# Substitutions in a minibinder against a tail fiber assembly protein

The starting design is a 66-residue minibinder that lays its second helix against a tail fiber assembly protein from Enterobacterales. All structures and outcomes here come from computational prediction, not from experiment.

Target: MQQNIKNFSRGEPVTVEQIELAKHNVLFLFSEDGQDWYESQKLFSADSIKFTYDNDRVIRSISKDVSMLWPENLSVAEVPDTTANRRADIRGEWIFDGNKITPRIYTVEELKKQTEAKKQTLLADAETVIAPLERAVRLEMATEEEIRRLDAWERYSVLLNRTDESTREWPPRPE

Starting design: MPRRRRRRSRRRRREERKLEKQIKQVTRAFLKLLKSGSPEDNEEIYAQFQNALYKLIKEYLKAIKE

Here is the predicted structure of the unmutated complex.
């Protein structure tokens, strides 16, 4: 049976054994249905891919050894160890829908934030190239090659400013 | 039947000393890994430490319980 144990959080020991463990600095996590994290690890298949996921269902950690996970404020599930499932990573690009690992689908607002962040990074990079070339031109010290390069990078900068989440086609970086 | 109680007490003290040694060893290894590792690895290292403690203390509790 494929395990999907939801919403582990830090909790107080309850049983006599748990209380003794806690005296030796063992911390306890309990799922929303009351399962102890240490004992629930036994429920997972040896051969599966285990992972934690958050409330947005985004995968946060992955291992074939369930004991390598610490699901504080997270859920834990498993999927078969297939080529498709091995594609998943912890970069925030993968979700668990309750059955399958699938690529993350971003909201319009998330896509807008990603596009703006990338735009600002590329504009900053462009400015590092443009600023010295502009100075060379202003001081009448620019070579013919520097003038052509400045033109290319300024065109690039203009196209970058026009990019938004709807177009999402980034202009190629000049040389 | 005081001999039975003394035998259990000696075994318990022996197991306690064993556990103390093992906890010190695991704790030193954990701290070394934290010091030498990157922050991204801390969650995994923490998980390994908690699981190691859990196992050691469970073994100790079994040994003194009989």
């Amino acid at each position: 049976m494929q395990q999907n144990i939801k919403n582990f959080s830090r909790g107080e020991p309850v049983t006599v054994e748990q209380i003794e463990l806690a005296k030796h600095n063992v911390l306890f996590l309990f799922s929303e249905d009351g399962q102890d994290w240490y004992e629930s690890q036994k429920l997972f298949s040896a051969d599966s891919i285990k992972f934690t996921y958050d409330n947005d269902r985004v995968i946060r950690s992955i291992s074939k050894d369930v004991s390598m996970l610490w699901p504080e404020n997270l859920s834990v599930a498993e999927v078969p160890d297939t080529t498709a499932n091995r594609r998943a990573d912890i970069r925030g690009e993968w979700i668990f829908d309750g059955n399958k690992i699938t690529p993350r689908i971003y909201t319009v607002e998330e896509l807008k934030k990603q596009t703006e962040a990338k735009k600002q990074t590329l504009l900053a990079d462009a400015e590092t190239v443009i600023a010295p070339l502009e100075r060379a031109v202003r001081l009448e010290m620019a070579t013919e090659e520097e003038i052509r390069r400045l033109d290319a990078w300024e065109r690039y900068s203009v196209l970058l400013n026009r990019t938004d989440e709807s177009t999402r086609e980034w202009p190629p970086r000049p040389e | 039947m005081p001999r039975r109680r003394r035998r259990r007490s000696r075994r318990r003290r022996r197991e306690e000393r064993k556990l103390e040694k093992q906890i010190k060893q695991v704790t030193r290894a954990f701290l070394k890994l934290l010091k030498s590792g990157s922050p991204e690895d801390n969650e995994e290292i923490y998980a390994q430490f908690q699981n190691a403690l859990y196992k050691l203390i469970k073994e100790y509790l079994k040994a003194i319980k009989e």

The early part of that helix covers target Leu27, Met68 and Trp70. In the middle, binder Gln50, Asn51 and Tyr54 supply hydrogen bonds, while Ile57, Lys58 and Leu61 meet the target helix bearing Glu17, Glu20, Leu21 and His24.

Each variant is built on and compared with the baseline, the best design so far. Substituted positions always belong to the binder.

## 1. L53F/Y54L

Leu53 grazes target His24, Asn25 and Val26, while Tyr54 lies against target Leu21 and Tyr38 and hydrogen-bonds to Glu39. Is predicted complex formation favoured or disfavoured by L53F/Y54L?

Strongly disfavoured, and no reliable pose emerges. Leucine lacks tyrosine's ring and hydroxyl, a likely cost, though the bulkier Phe53 may contribute.

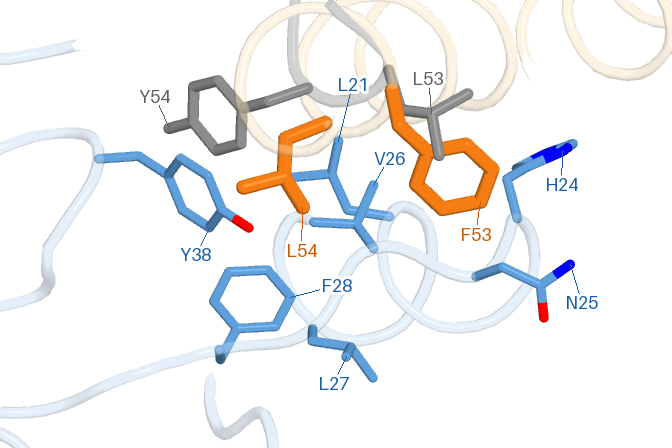
L53F/Y54L overlaid on the baseline pose near target Leu21, His24 and Tyr38, with old side chains gray, new ones orange and target residues blue. Throughout, dashed lines are the polar contacts of just the one model drawn; only those that persist from model to model count as bonds in the text.

## 2. E43D/K58E

Glu43 brushes target Trp70. Lys58 rests on target Glu17 and Leu21 and forms salt bridges with Glu17 and Glu39. If E43D/K58E is introduced, is binding predicted to drop?

Yes, it is predicted to drop sharply, and the binder cannot be placed with confidence. Repulsion between Glu58 and the target's glutamates is plausible, although E43D is not tested separately.

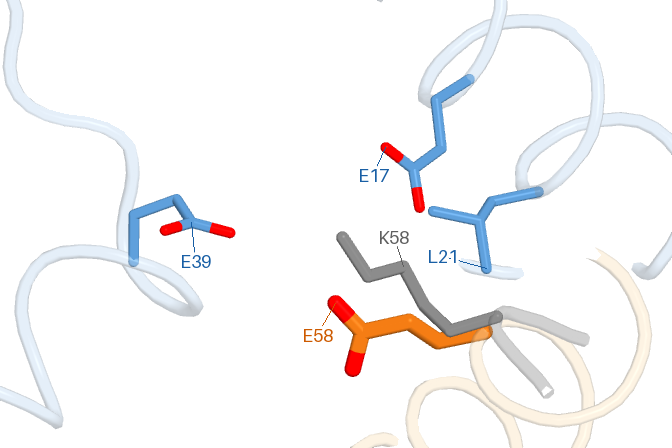
K58E beside target Glu17, Leu21 and Glu39.

## 3. A47F/N51R

Ala47 sits against target Met68. Asn51 contacts target Ser67, hydrogen-bonding to its backbone and to Gln41. Is A47F/N51R predicted to be the better binder?

No, it is predicted to be far worse, with no dependable pose. Both side chains grow considerably, so either may crowd a closely fitting surface.

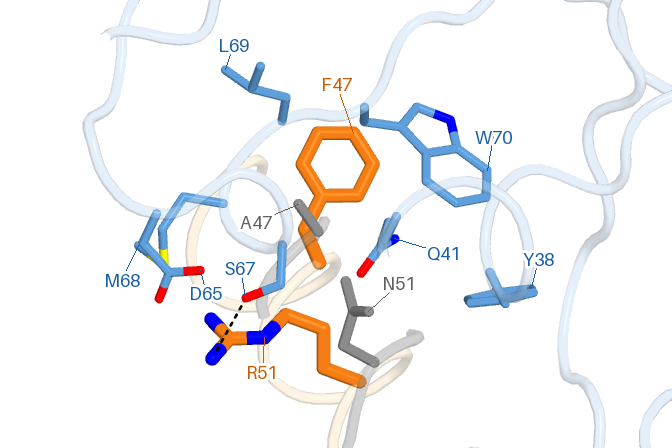
A47F/N51R near target Gln41, Ser67 and Met68.

## 4. Y54W/K58H

Tyr54 and Lys58 both engage target Leu21 and Glu39. Is Y54W/K58H expected to be favourable or unfavourable for binding?

Unfavourable. Trp54 contacts target Leu21, Val26, Tyr38 and Glu39 but loses the hydrogen bond. His58 hydrogen-bonds to target Glu17, giving up the salt bridges and Leu21. The larger ring apparently cannot make up for these losses.

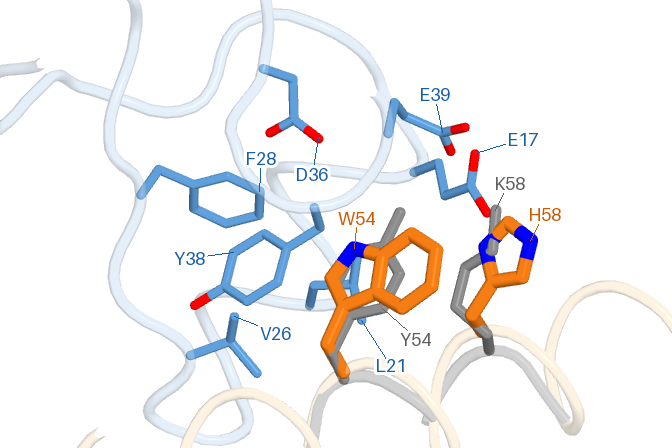
Y54W/K58H among target Glu17, Leu21, Tyr38 and Glu39.

## 5. N51T/Y54F

Asn51 hydrogen-bonds to target Gln41 and Ser67, and Tyr54 to target Glu39. Does N51T/Y54F outperform the baseline in predicted binding?

No, it underperforms, and its placement is uncertain. Phenylalanine lacks the hydroxyl and threonine has less reach than asparagine, so lost hydrogen bonds at either position could be responsible.

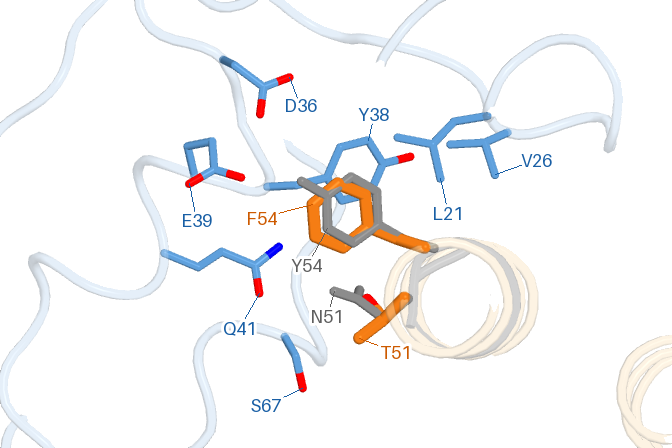
N51T/Y54F near target Glu39, Gln41 and Ser67.

## 6. S38G/Y46F

Ser38 lies in a loop without lasting target contact, and Tyr46 leans on target Leu27 and Trp70. Does S38G/Y46F leave predicted affinity unchanged?

No, predicted affinity rises greatly, and this variant becomes the baseline. Phe46 keeps the same partners, Gly38 makes no lasting contact, and Asn51 loses its packing against target Ser67. The contacts do not explain the gain. A less polar ring may suit this hydrophobic patch, or glycine may relax the loop.

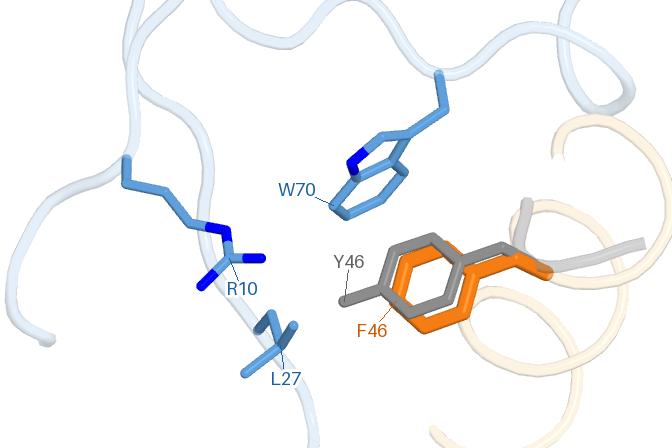
Y46F beside target Arg10, Leu27 and Trp70.

## 7. Y54M/K58H

Tyr54 covers target Leu21 and Tyr38, while Lys58 pairs with target Glu17 and Glu39. Is modelled complex formation favoured or disfavoured by Y54M/K58H?

Heavily disfavoured, with no trustworthy pose. His58 accompanies a smaller setback in variant 4, hinting that a ring at position 54 matters, though the baselines differ.

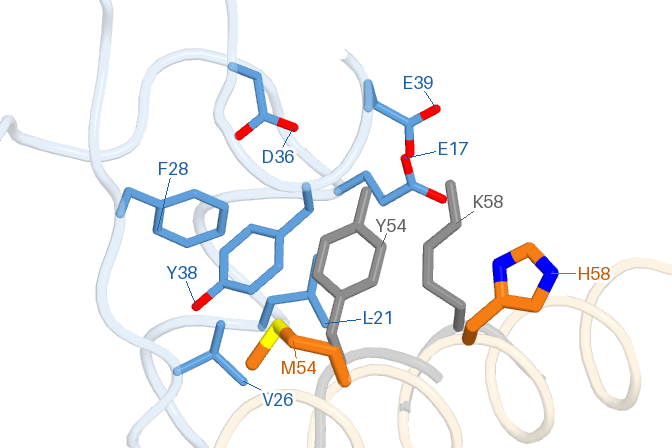
Y54M/K58H overlaid on the baseline pose near target Glu17, Leu21, Tyr38 and Glu39.

## 8. N51V/Y54N

Asn51 bonds to target Gln41 and Ser67, and Tyr54 meets target Leu21, Tyr38 and Glu39. With N51V/Y54N in place, is binding predicted to fall?

Yes, it is predicted to fall steeply, leaving the pose unresolved. Valine's side chain cannot hydrogen-bond and asparagine offers little hydrophobic surface, so both sites probably lose suitable chemistry.

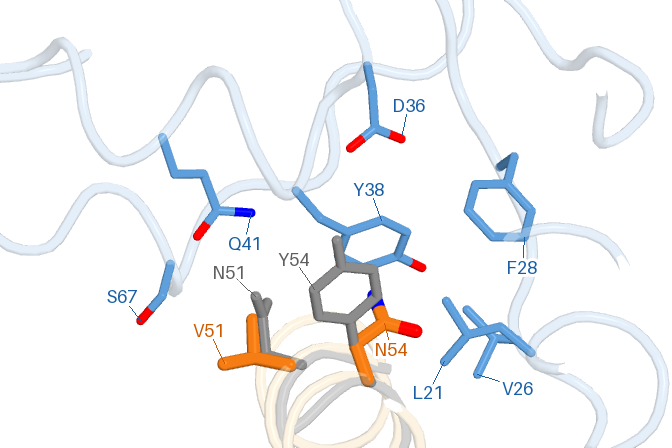
N51V/Y54N overlaid on the baseline pose near target Leu21, Tyr38, Gln41 and Ser67.

## 9. Q50F/L53Y

Gln50 hydrogen-bonds to target Tyr38 and the backbone of Asn25 and Leu27. Leu53 only skims target His24 through Val26. Is Q50F/L53Y predicted to bind better?

No, it is predicted to bind worse. Tyr53 now packs along that stretch and bonds to the target His24 backbone. Phe50 contacts target Leu27 and Trp70 without hydrogen bonds, and binder Phe46 loses both those partners. The added packing probably cannot replace glutamine's anchoring.

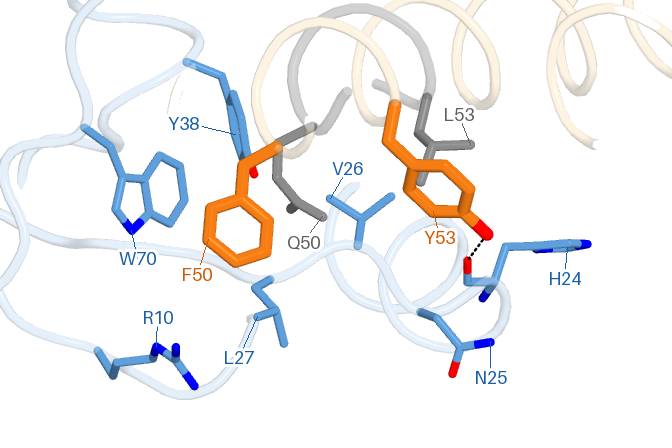
Q50F/L53Y near target His24, Asn25, Leu27, Tyr38 and Trp70.

## 10. K58M/Y60F

Lys58 bridges target Glu17 and Glu39, whereas Tyr60 has no consistent partner. Is K58M/Y60F favourable or unfavourable for computed binding?

Neither; it looks neutral, and the baseline stays. Met58 retains contact with target Leu21, and Phe60 just reaches target Glu20. The salt bridges seem dispensable when hydrophobic contact remains.

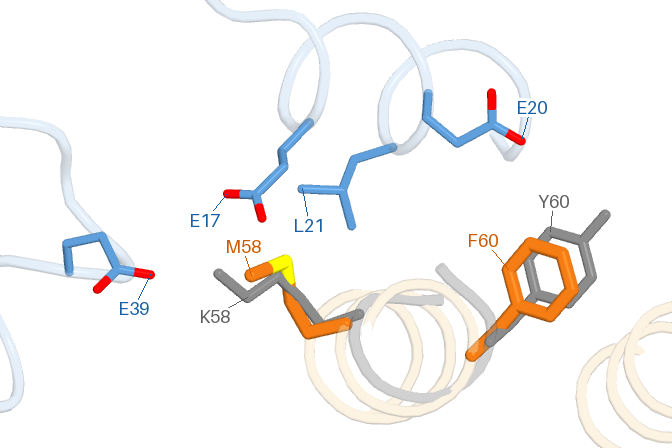
K58M/Y60F beside target Glu17, Glu20, Leu21 and Glu39.

## 11. N51E/L53K

Asn51 bonds to target Gln41 and the Ser67 backbone, while Leu53 lightly touches target His24 through Val26. Is N51E/L53K expected to outperform the baseline at binding?

No, it is expected to underperform. Glu51 keeps the Gln41 bond but only packs against Ser67. Lys53 bonds to the target Asn25 backbone, while binder Gln50 loses its bonds to target Asn25 and Leu27. Disturbing this network may outweigh the new contacts.

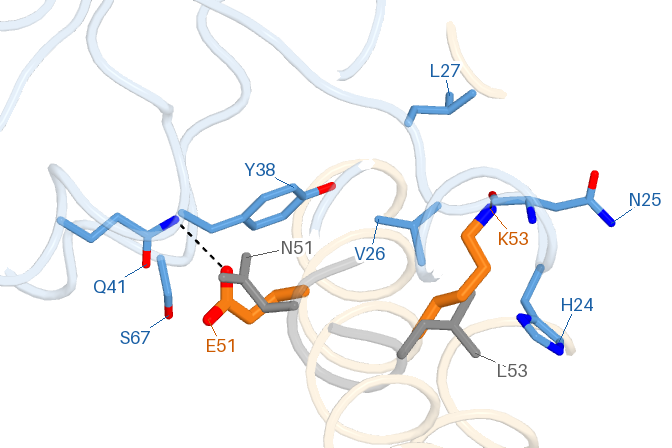
N51E/L53K near target Asn25, Leu27, Gln41 and Ser67.

## 12. R3L/K58M

Arg3, in the first helix, has no stable target contact, and Lys58 engages target Glu17, Leu21 and Glu39. Does R3L/K58M leave modelled affinity intact?

Yes, modelled affinity is about the same, so the baseline stands. Leu3 stays out of the interface, and Met58 lies against target Glu17 and Leu21, again suggesting that the positive charge is optional.

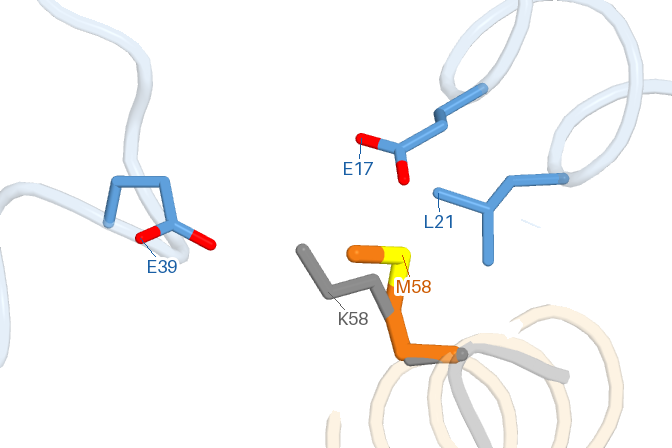
K58M beside target Glu17, Leu21 and Glu39.

## 13. E44M/K58M

Glu44 rests against target Met68, and Lys58 pairs with target Glu17 and Glu39. Is predicted complex formation favoured or disfavoured by E44M/K58M?

Favoured, and both substitutions enter the baseline. Met44 contacts target Met68, Met58 contacts target Glu17 and Leu21, and binder Leu53 settles onto target Val26. Since K58M looks neutral in other pairings, E44M is the likelier cause, perhaps because a nonpolar side chain better suits Met68.

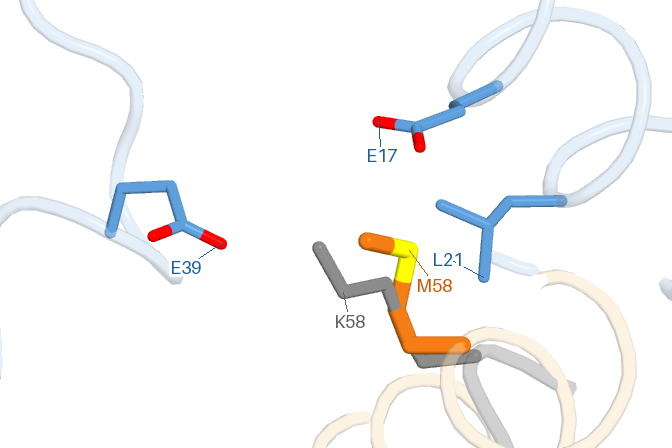
K58M with target Glu17, Leu21 and Glu39.

## 14. M1F/Y60W

The terminal Met1 has no lasting partner, and Tyr60 now grazes target Glu20. Assuming M1F/Y60W is introduced, is binding predicted to drop?

No, it is predicted to stay level, and neither substitution is kept. Phe1 finds no partner and Trp60 still only grazes Glu20, so both positions seem peripheral.

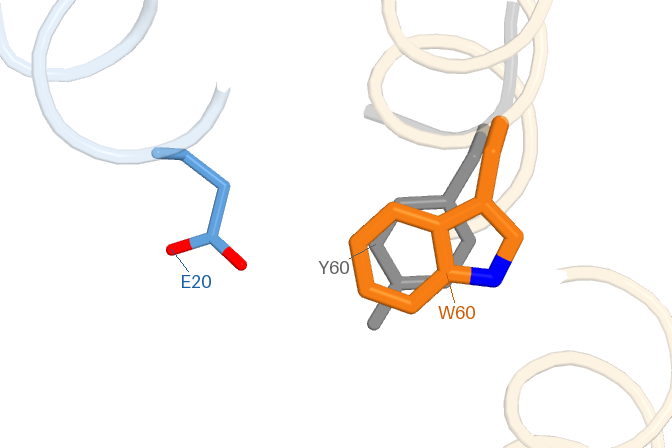
Y60W beside target Glu20.

## 15. P2S/I57V

Pro2 lies outside the interface in the first helix, while Ile57 contacts target Leu21 and His24. Is P2S/I57V predicted to be the stronger binder?

No, it is predicted to be comparable, and the baseline holds. Ser2 remains uninvolved and Val57 keeps both partners, suggesting that a smaller branched side chain suffices.

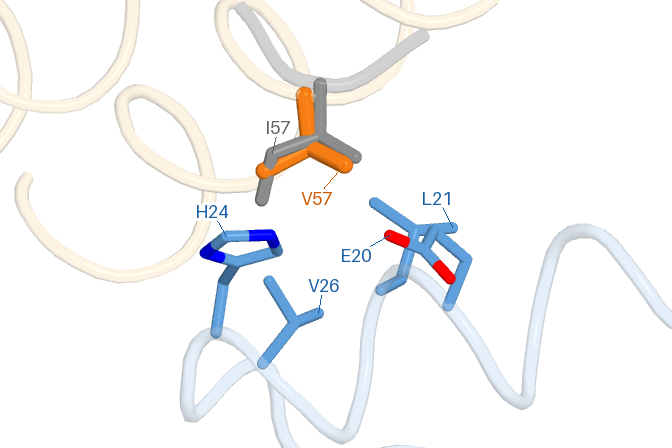
I57V near target Leu21 and His24.

## 16. L19Y/I57T

Leu19, in the first helix, brushes target His24, and Ile57 sits against target Leu21 and His24. Is L19Y/I57T favourable or unfavourable for predicted binding?

Neither, and it is not carried forward. Tyr19 packs against His24 and Thr57 adds target Val26, but other contacts lapse, including binder Gln50's bond to target Asn25. Gains and losses may cancel.

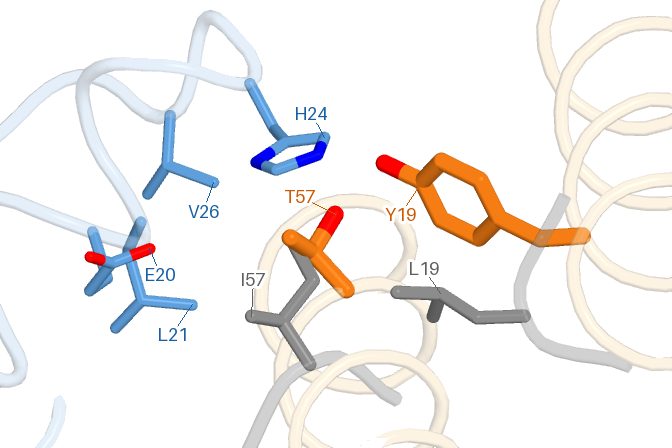
L19Y/I57T near target Leu21, His24 and Val26.

## 17. M1F/E43T

Met1 has no regular target contact, while Glu43 now rests on target Trp70. Does M1F/E43T outperform the baseline in computed binding?

No, they perform alike, and the baseline is retained. Phe1 stays uninvolved and Thr43 only skims Trp70, suggesting that this contact contributes little.

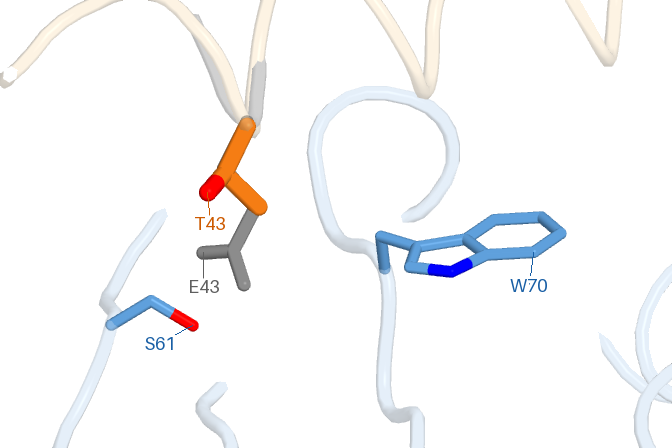
E43T beside target Ser61 and Trp70.

## What this target wants from a binder

The best design is variant 13, which carries S38G/E44M/Y46F/K58M. Its interface is confidently modelled, and it is predicted to bind far better than the start.

Final design: MPRRRRRRSRRRRREERKLEKQIKQVTRAFLKLLKSGGPEDNEMIFAQFQNALYKLIMEYLKAIKE

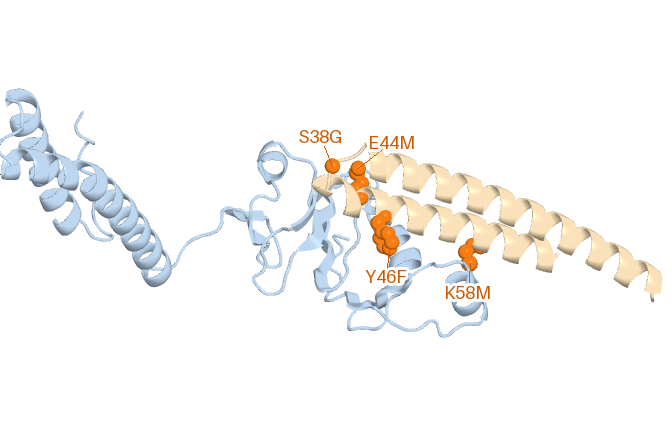
The final complex, with the target pale blue, the binder pale orange and side chains that differ from the start as orange spheres.

The predictions favour a helix centred on Gln50, Asn51 and Tyr54. The two amides bond to the target's backbone and to its Tyr38 and Gln41, while the tyrosine covers target Leu21 and Tyr38 and bonds to Glu39. Every variant that alters one of these positions fares worse, although always alongside another substitution.

Around this centre, the predictions favour nonpolar side chains: Phe46 against target Leu27 and Trp70 (introduced together with loop Gly38), and Met44 and small Ala47 against target Met68. Binder position 58 accepts lysine or methionine, both of which reach target Leu21, and position 57 accepts isoleucine, valine or threonine.

The predictions argue against giving up the central hydrogen bonds or the ring at position 54. More tentatively, they also argue against bulk at positions 47 and 51, and against glutamate or histidine at position 58.